# Fitting a nanobody to a helical surface

How does a binder grip a helical surface where greasy and polar side chains sit side by side? Covering a greasy group is rewarding, but stripping water from a polar one is costly unless a new partner takes its place. Our target is a conserved protein from Sulfolobus acidocaldarius, possibly a single domain of it.

Target sequence: MSELLKPGERERNEIIAYIQVLLDYLNDFISKHRSELIKLGVMSRLLKNISFISMHKYSPEIYMGEYWDEIVSVMNTLKKDPQLEKEIVEMNDILEKISELRKSFLQ

Starting nanobody: QVKLEESGGGLVQAGGSLRLSCAASGSTSSILARGWFRQAPGKEREFVADIYLSLGTTYYADSVKGRFTIYRDNYKNTVYLQMNSLKPEDTAVYYCNALDDDDDKEYWGQGTQVTVSS

This is the structural model for those sequences.
Amino acid sequence: MSELLKPGERERNEIIAYIQVLLDYLNDFISKHRSELIKLGVMSRLLKNISFISMHKYSPEIYMGEYWDEIVSVMNTLKKDPQLEKEIVEMNDILEKISELRKSFLQ
Amino acid sequence: QVKLEESGGGLVQAGGSLRLSCAASGSTSSILARGWFRQAPGKEREFVADIYLSLGTTYYADSVKGRFTIYRDNYKNTVYLQMNSLKPEDTAVYYCNALDDDDDKEYWGQGTQVTVSS
């Protein structure tokens, strides 16, 4: 019989699930928009952070600090590009959900 | 600082196969992704395939999914594009590409011609 989750463990497990969905979106997004992302100067930042998060997916305590902050920072930059704004809006719900779970998790 | 050299292009009949190679030399430790693009006469260069080196994940243009496969040999510092079921519309100069982590710097090879005859 599984043990009941301790405080913070539910948020941890939910972060992991939403991170997988986000990684799938981001992989498709960066492949579709490679040229524009390079012009905007954010492609290497995205790839580095996505790679780190994916490698450590099941240990959110490692990446929910600075690596997550960098993803959010890049997404805020991309919202300013009219060619990309629509697809960024599609990811907003996932980004906001992870950000809310992160607040509880990092306490 | 990174030099890319394509090979394996040529003339092939529709339905045939080719394997392109892209050998990398120089300071390659900071390369995040390697890929293939192509340019047909009078058209813009278009994306064909990428491999993200840390993850090993791959992505393909819709026009080549199921027919083309990108893969790597880290021992030789080489990325391959296996092209199967070739069509005349695949005729193009194929360029390999590398994305550096330094300010999104890109490196390009000189290209290799692929010609698919009917």

Every structure and outcome here is computed, from predicted complexes judged at their interface, and none is measured. Numbering runs sequentially along each chain, without an antibody scheme. Mutations are always in the binder, and each trial builds on the best design so far. The starting nanobody has no reliably predicted pose.

## Y52L

What happens when leucine replaces Tyr52 in CDR2? Predicted binding is essentially unchanged. Leu52 does settle against the target's Leu47, a natural hydrophobic pairing, but the mutation is not kept.

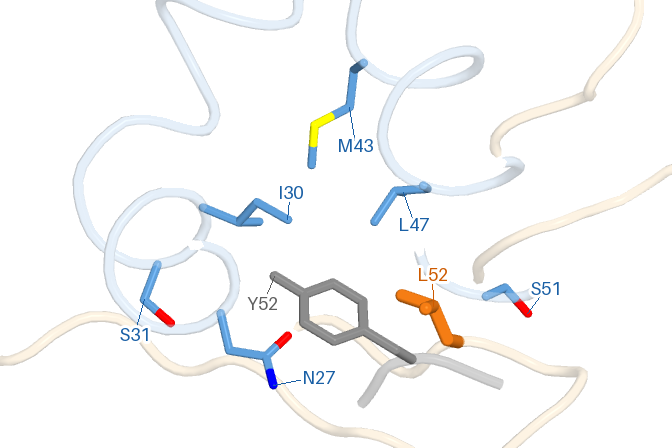
Y52L with target Ile30, Leu47 and Ser51; close-ups show old side chains gray, new ones orange and target residues blue. In every panel, a dashed line is a polar contact in that particular model; the text follows the consensus of the predictions, so the two can differ.

## Y52H and E106S

What about histidine there, with serine for Glu106 in CDR3? The pair is predicted to bind worse and is dropped. Neither it nor its parent docks convincingly, so contacts offer no explanation.

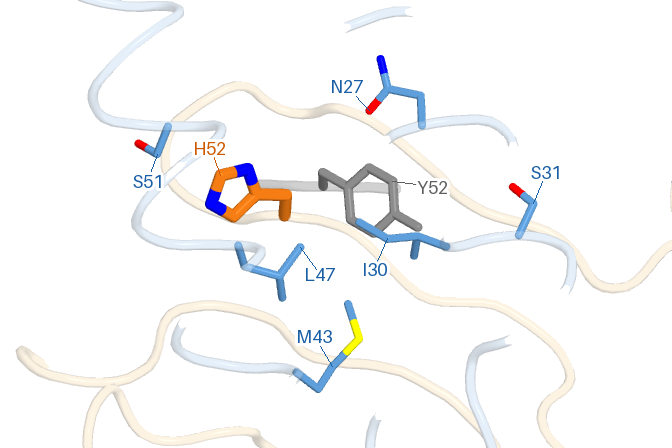
Y52H with target Ile30, Leu47 and Ser51.

## L55G and D104T

Suppose CDR2's Leu55 becomes glycine and CDR3's Asp104 becomes threonine? The result is inferior by the score. A hydrophobic side chain and a charge both go, but without a dependable pose we cannot say which matters.

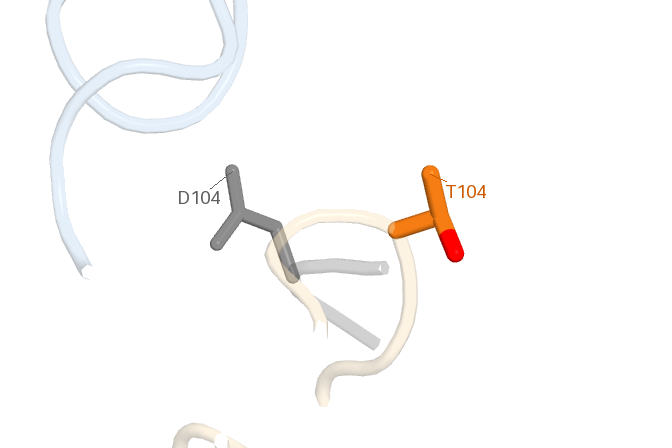
D104T, with the old binder laid onto the new pose and no target residue close enough to draw.

## L32T, Y59F and D104L

How does the binder fare with threonine at 32 in CDR1, phenylalanine at 59 in CDR2 and leucine at 104? The combination is computed to be unfavorable. Its placement remains uncertain, leaving the cause open.

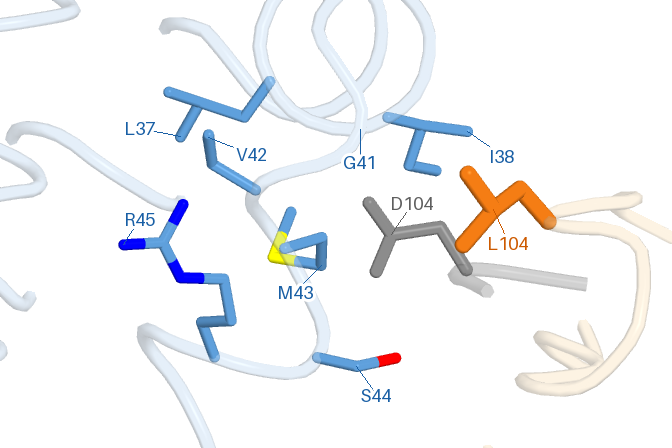
D104L with target Gly41, Val42, Met43 and Ser44.

## L32F, D50N and D104G

And with phenylalanine at 32, asparagine at 50 in CDR2 and glycine at 104? The modelled interaction gets weaker. Two negative charges disappear, but again there is no trustworthy pose to interpret. We still hold the starting design.

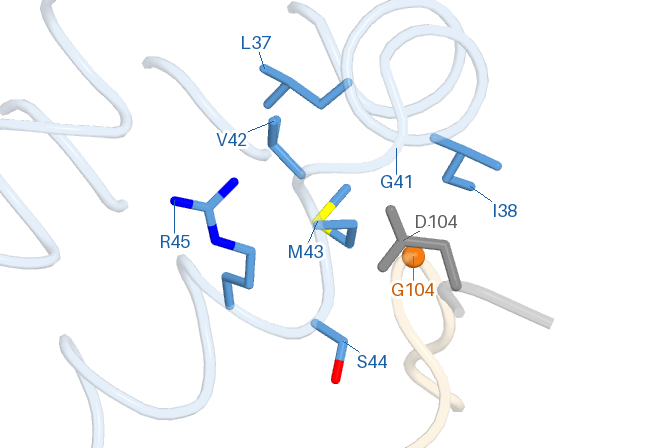
D104G with target Gly41, Val42, Met43 and Ser44.

## S54D

What does aspartate do in place of CDR2's Ser54? This design is predicted to bind better. A credible pose emerges, with Asp54 against the target's Ser51, whose hydroxyl is a plausible partner for a carboxylate. S54D is carried forward.

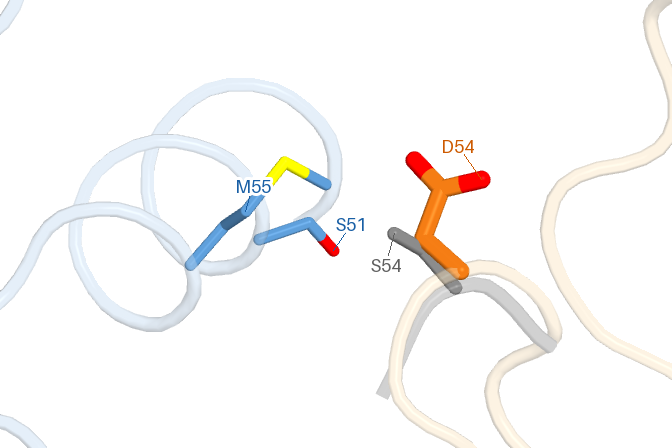
S54D with target Ser51 and Met55.

## D50W

What follows from exchanging the binder's Asp50 for tryptophan? By the score, the two designs are about level. Asp50's salt bridge to the target's Arg34 gives way to ring packing against Arg34, Met43 and Leu47.

The pose shifts: the binder's Tyr52 reaches target Ser51, while its Leu32 leaves target Leu47 and its Asn97 loses a hydrogen bond to Arg34. Gains and losses seem to cancel, and Asp50 stays.

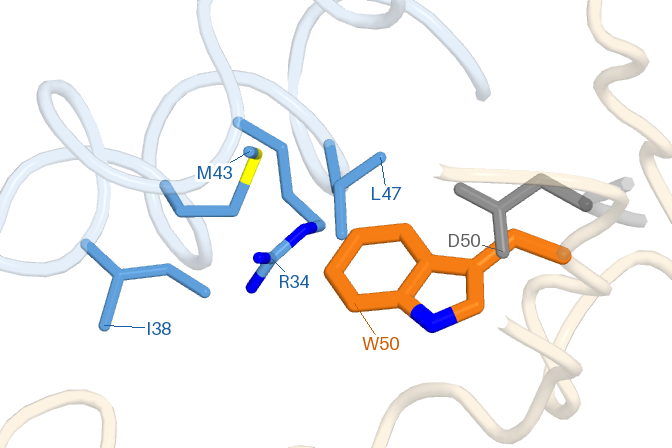
D50W with target Arg34, Met43 and Leu47.

## A33L and Y52F

What if CDR1's Ala33 becomes leucine and Tyr52 becomes phenylalanine? The modelled interaction gets much stronger, and both mutations are kept. Ala33 only grazed the target's Arg34 and Leu47, whereas Leu33 rests against Leu47. Binder residue 52 keeps its contact with Leu47 and trades target Ile30 for Ser51.

Elsewhere, the binder's framework Phe47 meets target Arg34 and its Tyr59 takes up Ile30, while its Asp104 leaves Ile38. Better hydrophobic cover of Leu47 is a likely reason for the gain, though neither mutation can claim it alone.

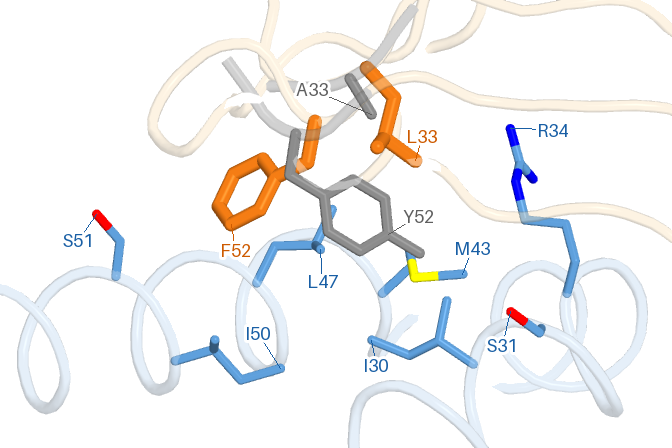
Y52F and A33L with target Met43, Leu47 and Ser51.

## D54G, L99M and D104E

How do glycine at 54, methionine at 99 in CDR3 and glutamate at 104 work together? They are computed to be highly unfavorable and are discarded. Gly54 gives up Asp54's hydrogen bond to target Ser51, while Met99 touches target Ile38 and Met43 just as Leu99 did.

Asp104 hydrogen-bonds to the target backbone at Val42, Met43 and Ser44, and to Ser44's side chain. The longer Glu104 keeps only the backbone bonds to Met43 and Ser44. The binder's Leu32 and Leu55 also lose their packing. New contacts, including a salt bridge from binder Asp101 to target Lys48, apparently cannot compensate.

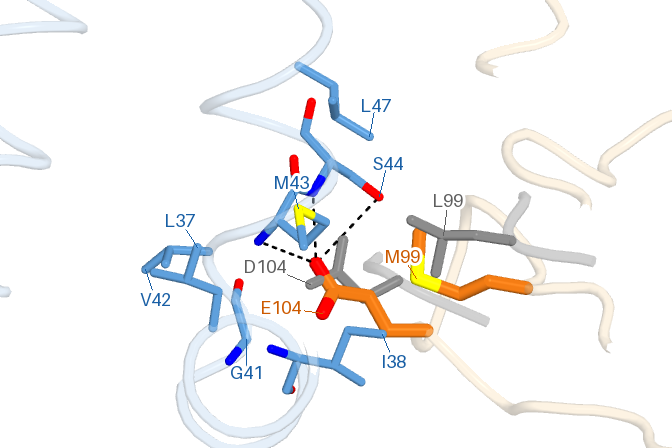
D104E and L99M with target Ile38, Val42, Met43 and Ser44.

## S30T, N97S and E106Q

What comes of threonine at 30 in CDR1, with serine at 97 and glutamine at 106 in CDR3? The trio is superior by the score and joins the best design so far. Binder residue 30 makes no lasting contact either way. Ser97 loses Asn97's hydrogen bond to target Arg34, and Gln106 only brushes Arg34 and Ile38, where Glu106 lay against Ile38.

The binder's Leu33 gains target Met43, while its Leu99 leaves Ile38. These contacts do not clearly explain the improvement.

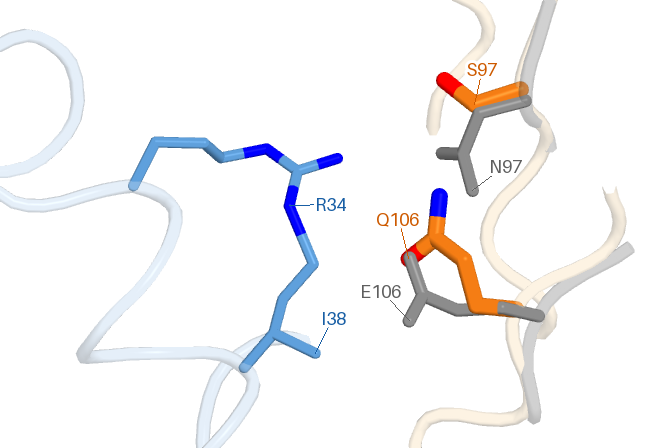
E106Q and N97S with target Arg34 and Ile38.

## L33Q and D104K

What happens with glutamine at 33 and lysine at 104? Predicted binding is far worse, and the pose becomes unreliable. Leu33 covered the target's Met43 and Leu47, a poor setting for a polar amide. Lysine's side chain cannot accept the hydrogen bonds that Asp104 did. Either change could be responsible.

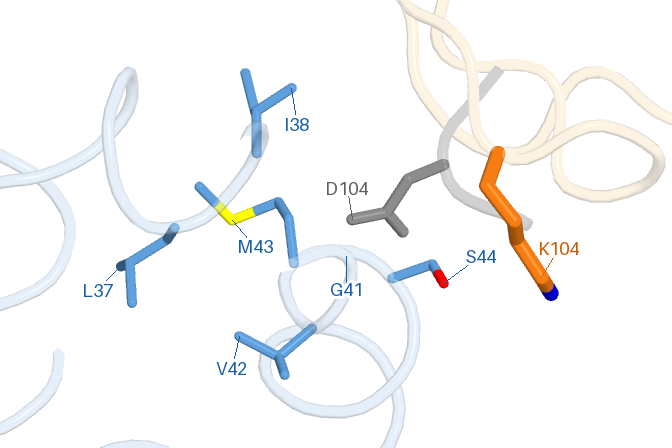
D104K with target Gly41, Val42, Met43 and Ser44.

## F52L and D104V

How about leucine at 52 and valine at 104? This pair is far inferior by the score, with no convincing docking. Phe52 spanned target Leu47 and Ser51, and leucine offers less surface. Valine has nothing to replace Asp104's side-chain hydrogen bonds. The two effects cannot be separated here.

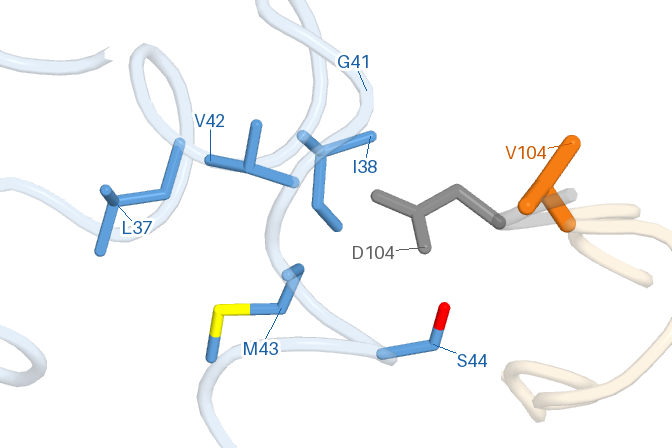
D104V, laid onto the earlier design's pose, with target Val42, Met43 and Ser44.

## D50W

What does tryptophan at 50 do in the present design? The modelled interaction gets much weaker. Asp50's packing and salt bridge with target Arg34 go, and no dependable pose remains. The same mutation was neutral earlier, when the binder shifted; perhaps the interface, now containing Leu33 and Phe52, can no longer adjust around the large ring.

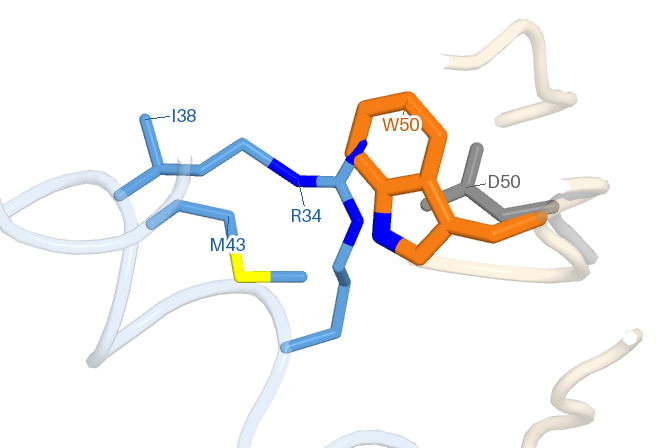
D50W, laid onto the earlier design's pose, with target Arg34, Ile38 and Met43.

## D50S and D101W

Suppose we put serine at 50 and tryptophan at 101 in CDR3? The variant is predicted to bind far worse and cannot be placed reliably. Serine cannot form a salt bridge with target Arg34. Asp101 only skimmed target Ser44 and Lys48, but tryptophan's bulk there may contribute too.

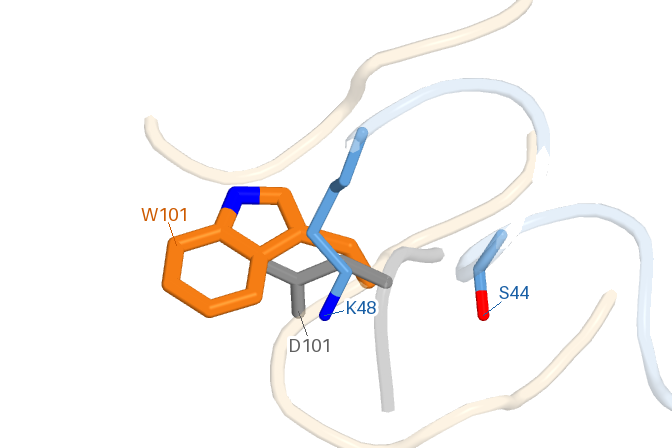
D101W, laid onto the earlier design's pose, with target Ser44 and Lys48.

## D104G

What does glycine at 104 do by itself? It is computed to be strongly unfavorable, leaving the pose uncertain. This isolates Asp104, which nestles against target Gly41, Met43 and Ser44 and bonds to the backbone from Val42 to Ser44.

Those residues begin a helix, where backbone NH groups lack partners within the helix and the dipole favors negative charge. Aspartate probably caps this end, consistent with every design that replaces it faring worse.

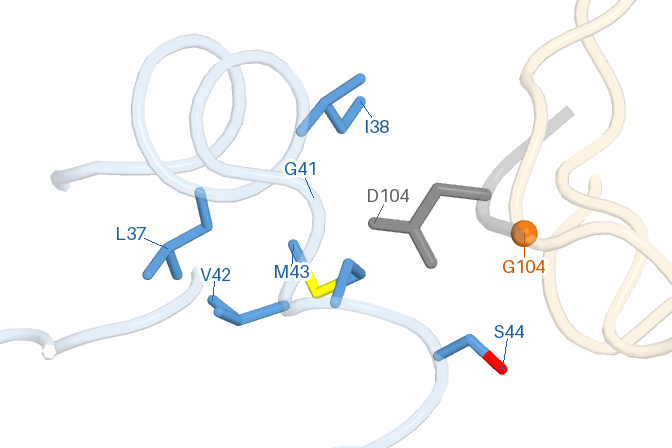
D104G with target Gly41, Val42, Met43 and Ser44.

## F52L

And leucine at 52 by itself? Predicted binding falls steeply, and no credible pose survives. Phe52's flat ring, lying across target Leu47 and Ser51, seems to supply a fit that branched leucine cannot. Leucine was neutral in the starting design, but that design had no settled interface to lose.

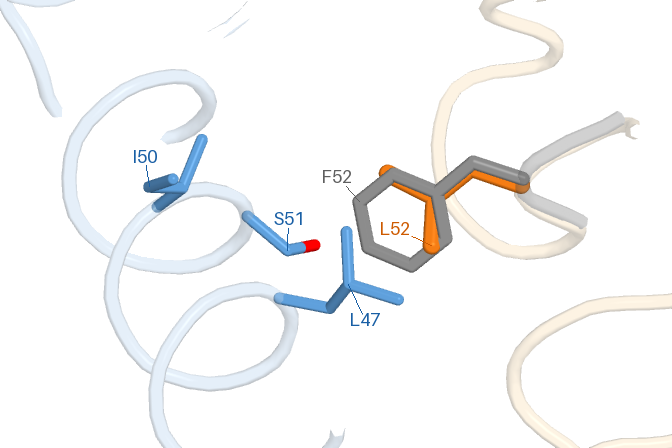
F52L with target Leu47, Ile50 and Ser51.

## T30S, F52L and Q106E

What if that leucine comes with the original Ser30 and Glu106? The modelled interaction is much weaker than in the best design so far. This time a pose holds, with Leu52 touching target Leu47 but missing Ser51. Ser30 stays out of steady contact, and Glu106 returns to target Ile38.

The binder's Asp101 gains a backbone hydrogen bond with target Ser44, but its Leu33 leaves Met43 and its Leu55 leaves target Ser54. Since F52L alone costs heavily, the missing ring is the likeliest cause.

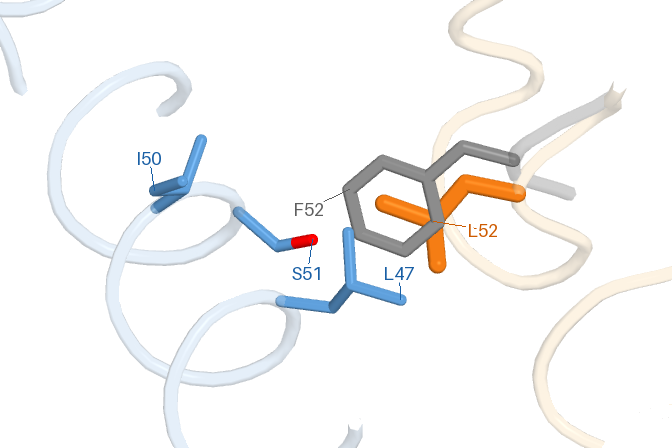
F52L with target Leu47, Ile50 and Ser51.

## F52W and Y59E

What results from tryptophan at 52 and glutamate at 59? The pair is predicted to bind far worse, with no reliable placement. Tyr59 hydrogen-bonded to target Asn27 and lay against Asn27, Ile30 and Ser31, a surface that glutamate would cover poorly. Tryptophan may also be too large for Phe52's place on target Leu47 and Ser51. Neither is tested alone.

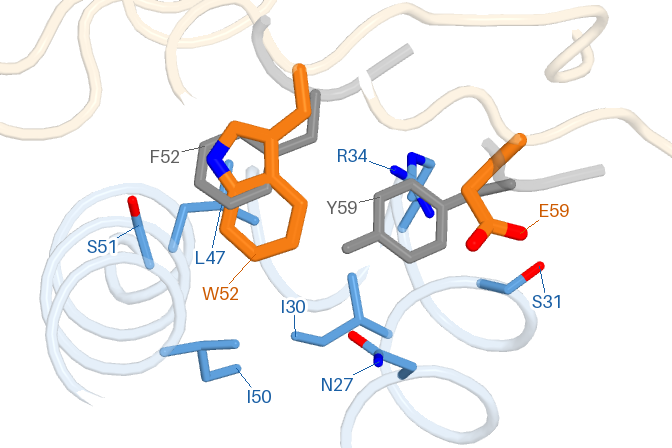
Y59E and F52W with target Asn27, Ile30, Leu47 and Ser51.

## What the target asks of a binder

The best design overall carries S30T, A33L, Y52F, S54D, N97S and E106Q. It is predicted to bind far better than the start, with a moderately confident interface.

Final nanobody: QVKLEESGGGLVQAGGSLRLSCAASGSTSTILLRGWFRQAPGKEREFVADIFLDLGTTYYADSVKGRFTIYRDNYKNTVYLQMNSLKPEDTAVYYCSALDDDDDKQYWGQGTQVTVSS

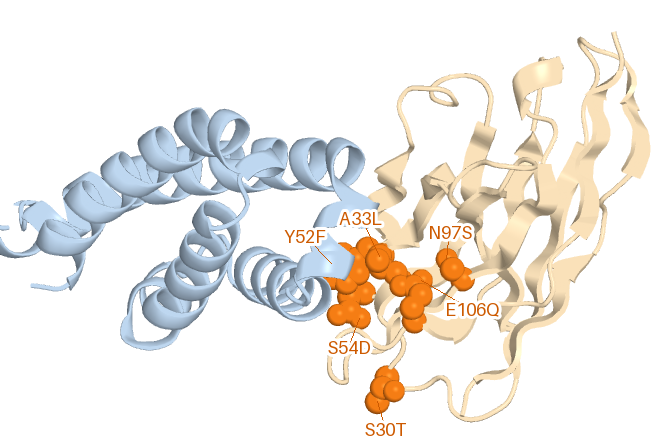
The final complex, with the target pale blue, the binder pale orange and side chains that differ from the start as orange spheres.

The predictions favor a hydrophobic center: the binder's Leu32, Leu33, Phe52 and Leu99 covering the target's Met43 and Leu47, with phenylalanine at 52 also reaching Ser51.

Around it they favor three binder aspartates. Asp104 caps the target helix at Val42 to Ser44, Asp54 bonds to Ser51, and Asp50 pairs with Arg34, against which the framework's Phe37 and Phe47 also rest. At the edges, binder Tyr59 offers a ring and a hydrogen bond around target Asn27, and binder Leu55 covers target Ser51 and Ser54.

Once this interface has formed, single mutations argue against removing the side chain at 104, or placing leucine at 52 or tryptophan at 50. With less certainty, since they come in combinations, the predictions also discourage other replacements for those three aspartates, a polar residue at 33, tryptophan at 52 and glutamate at 59.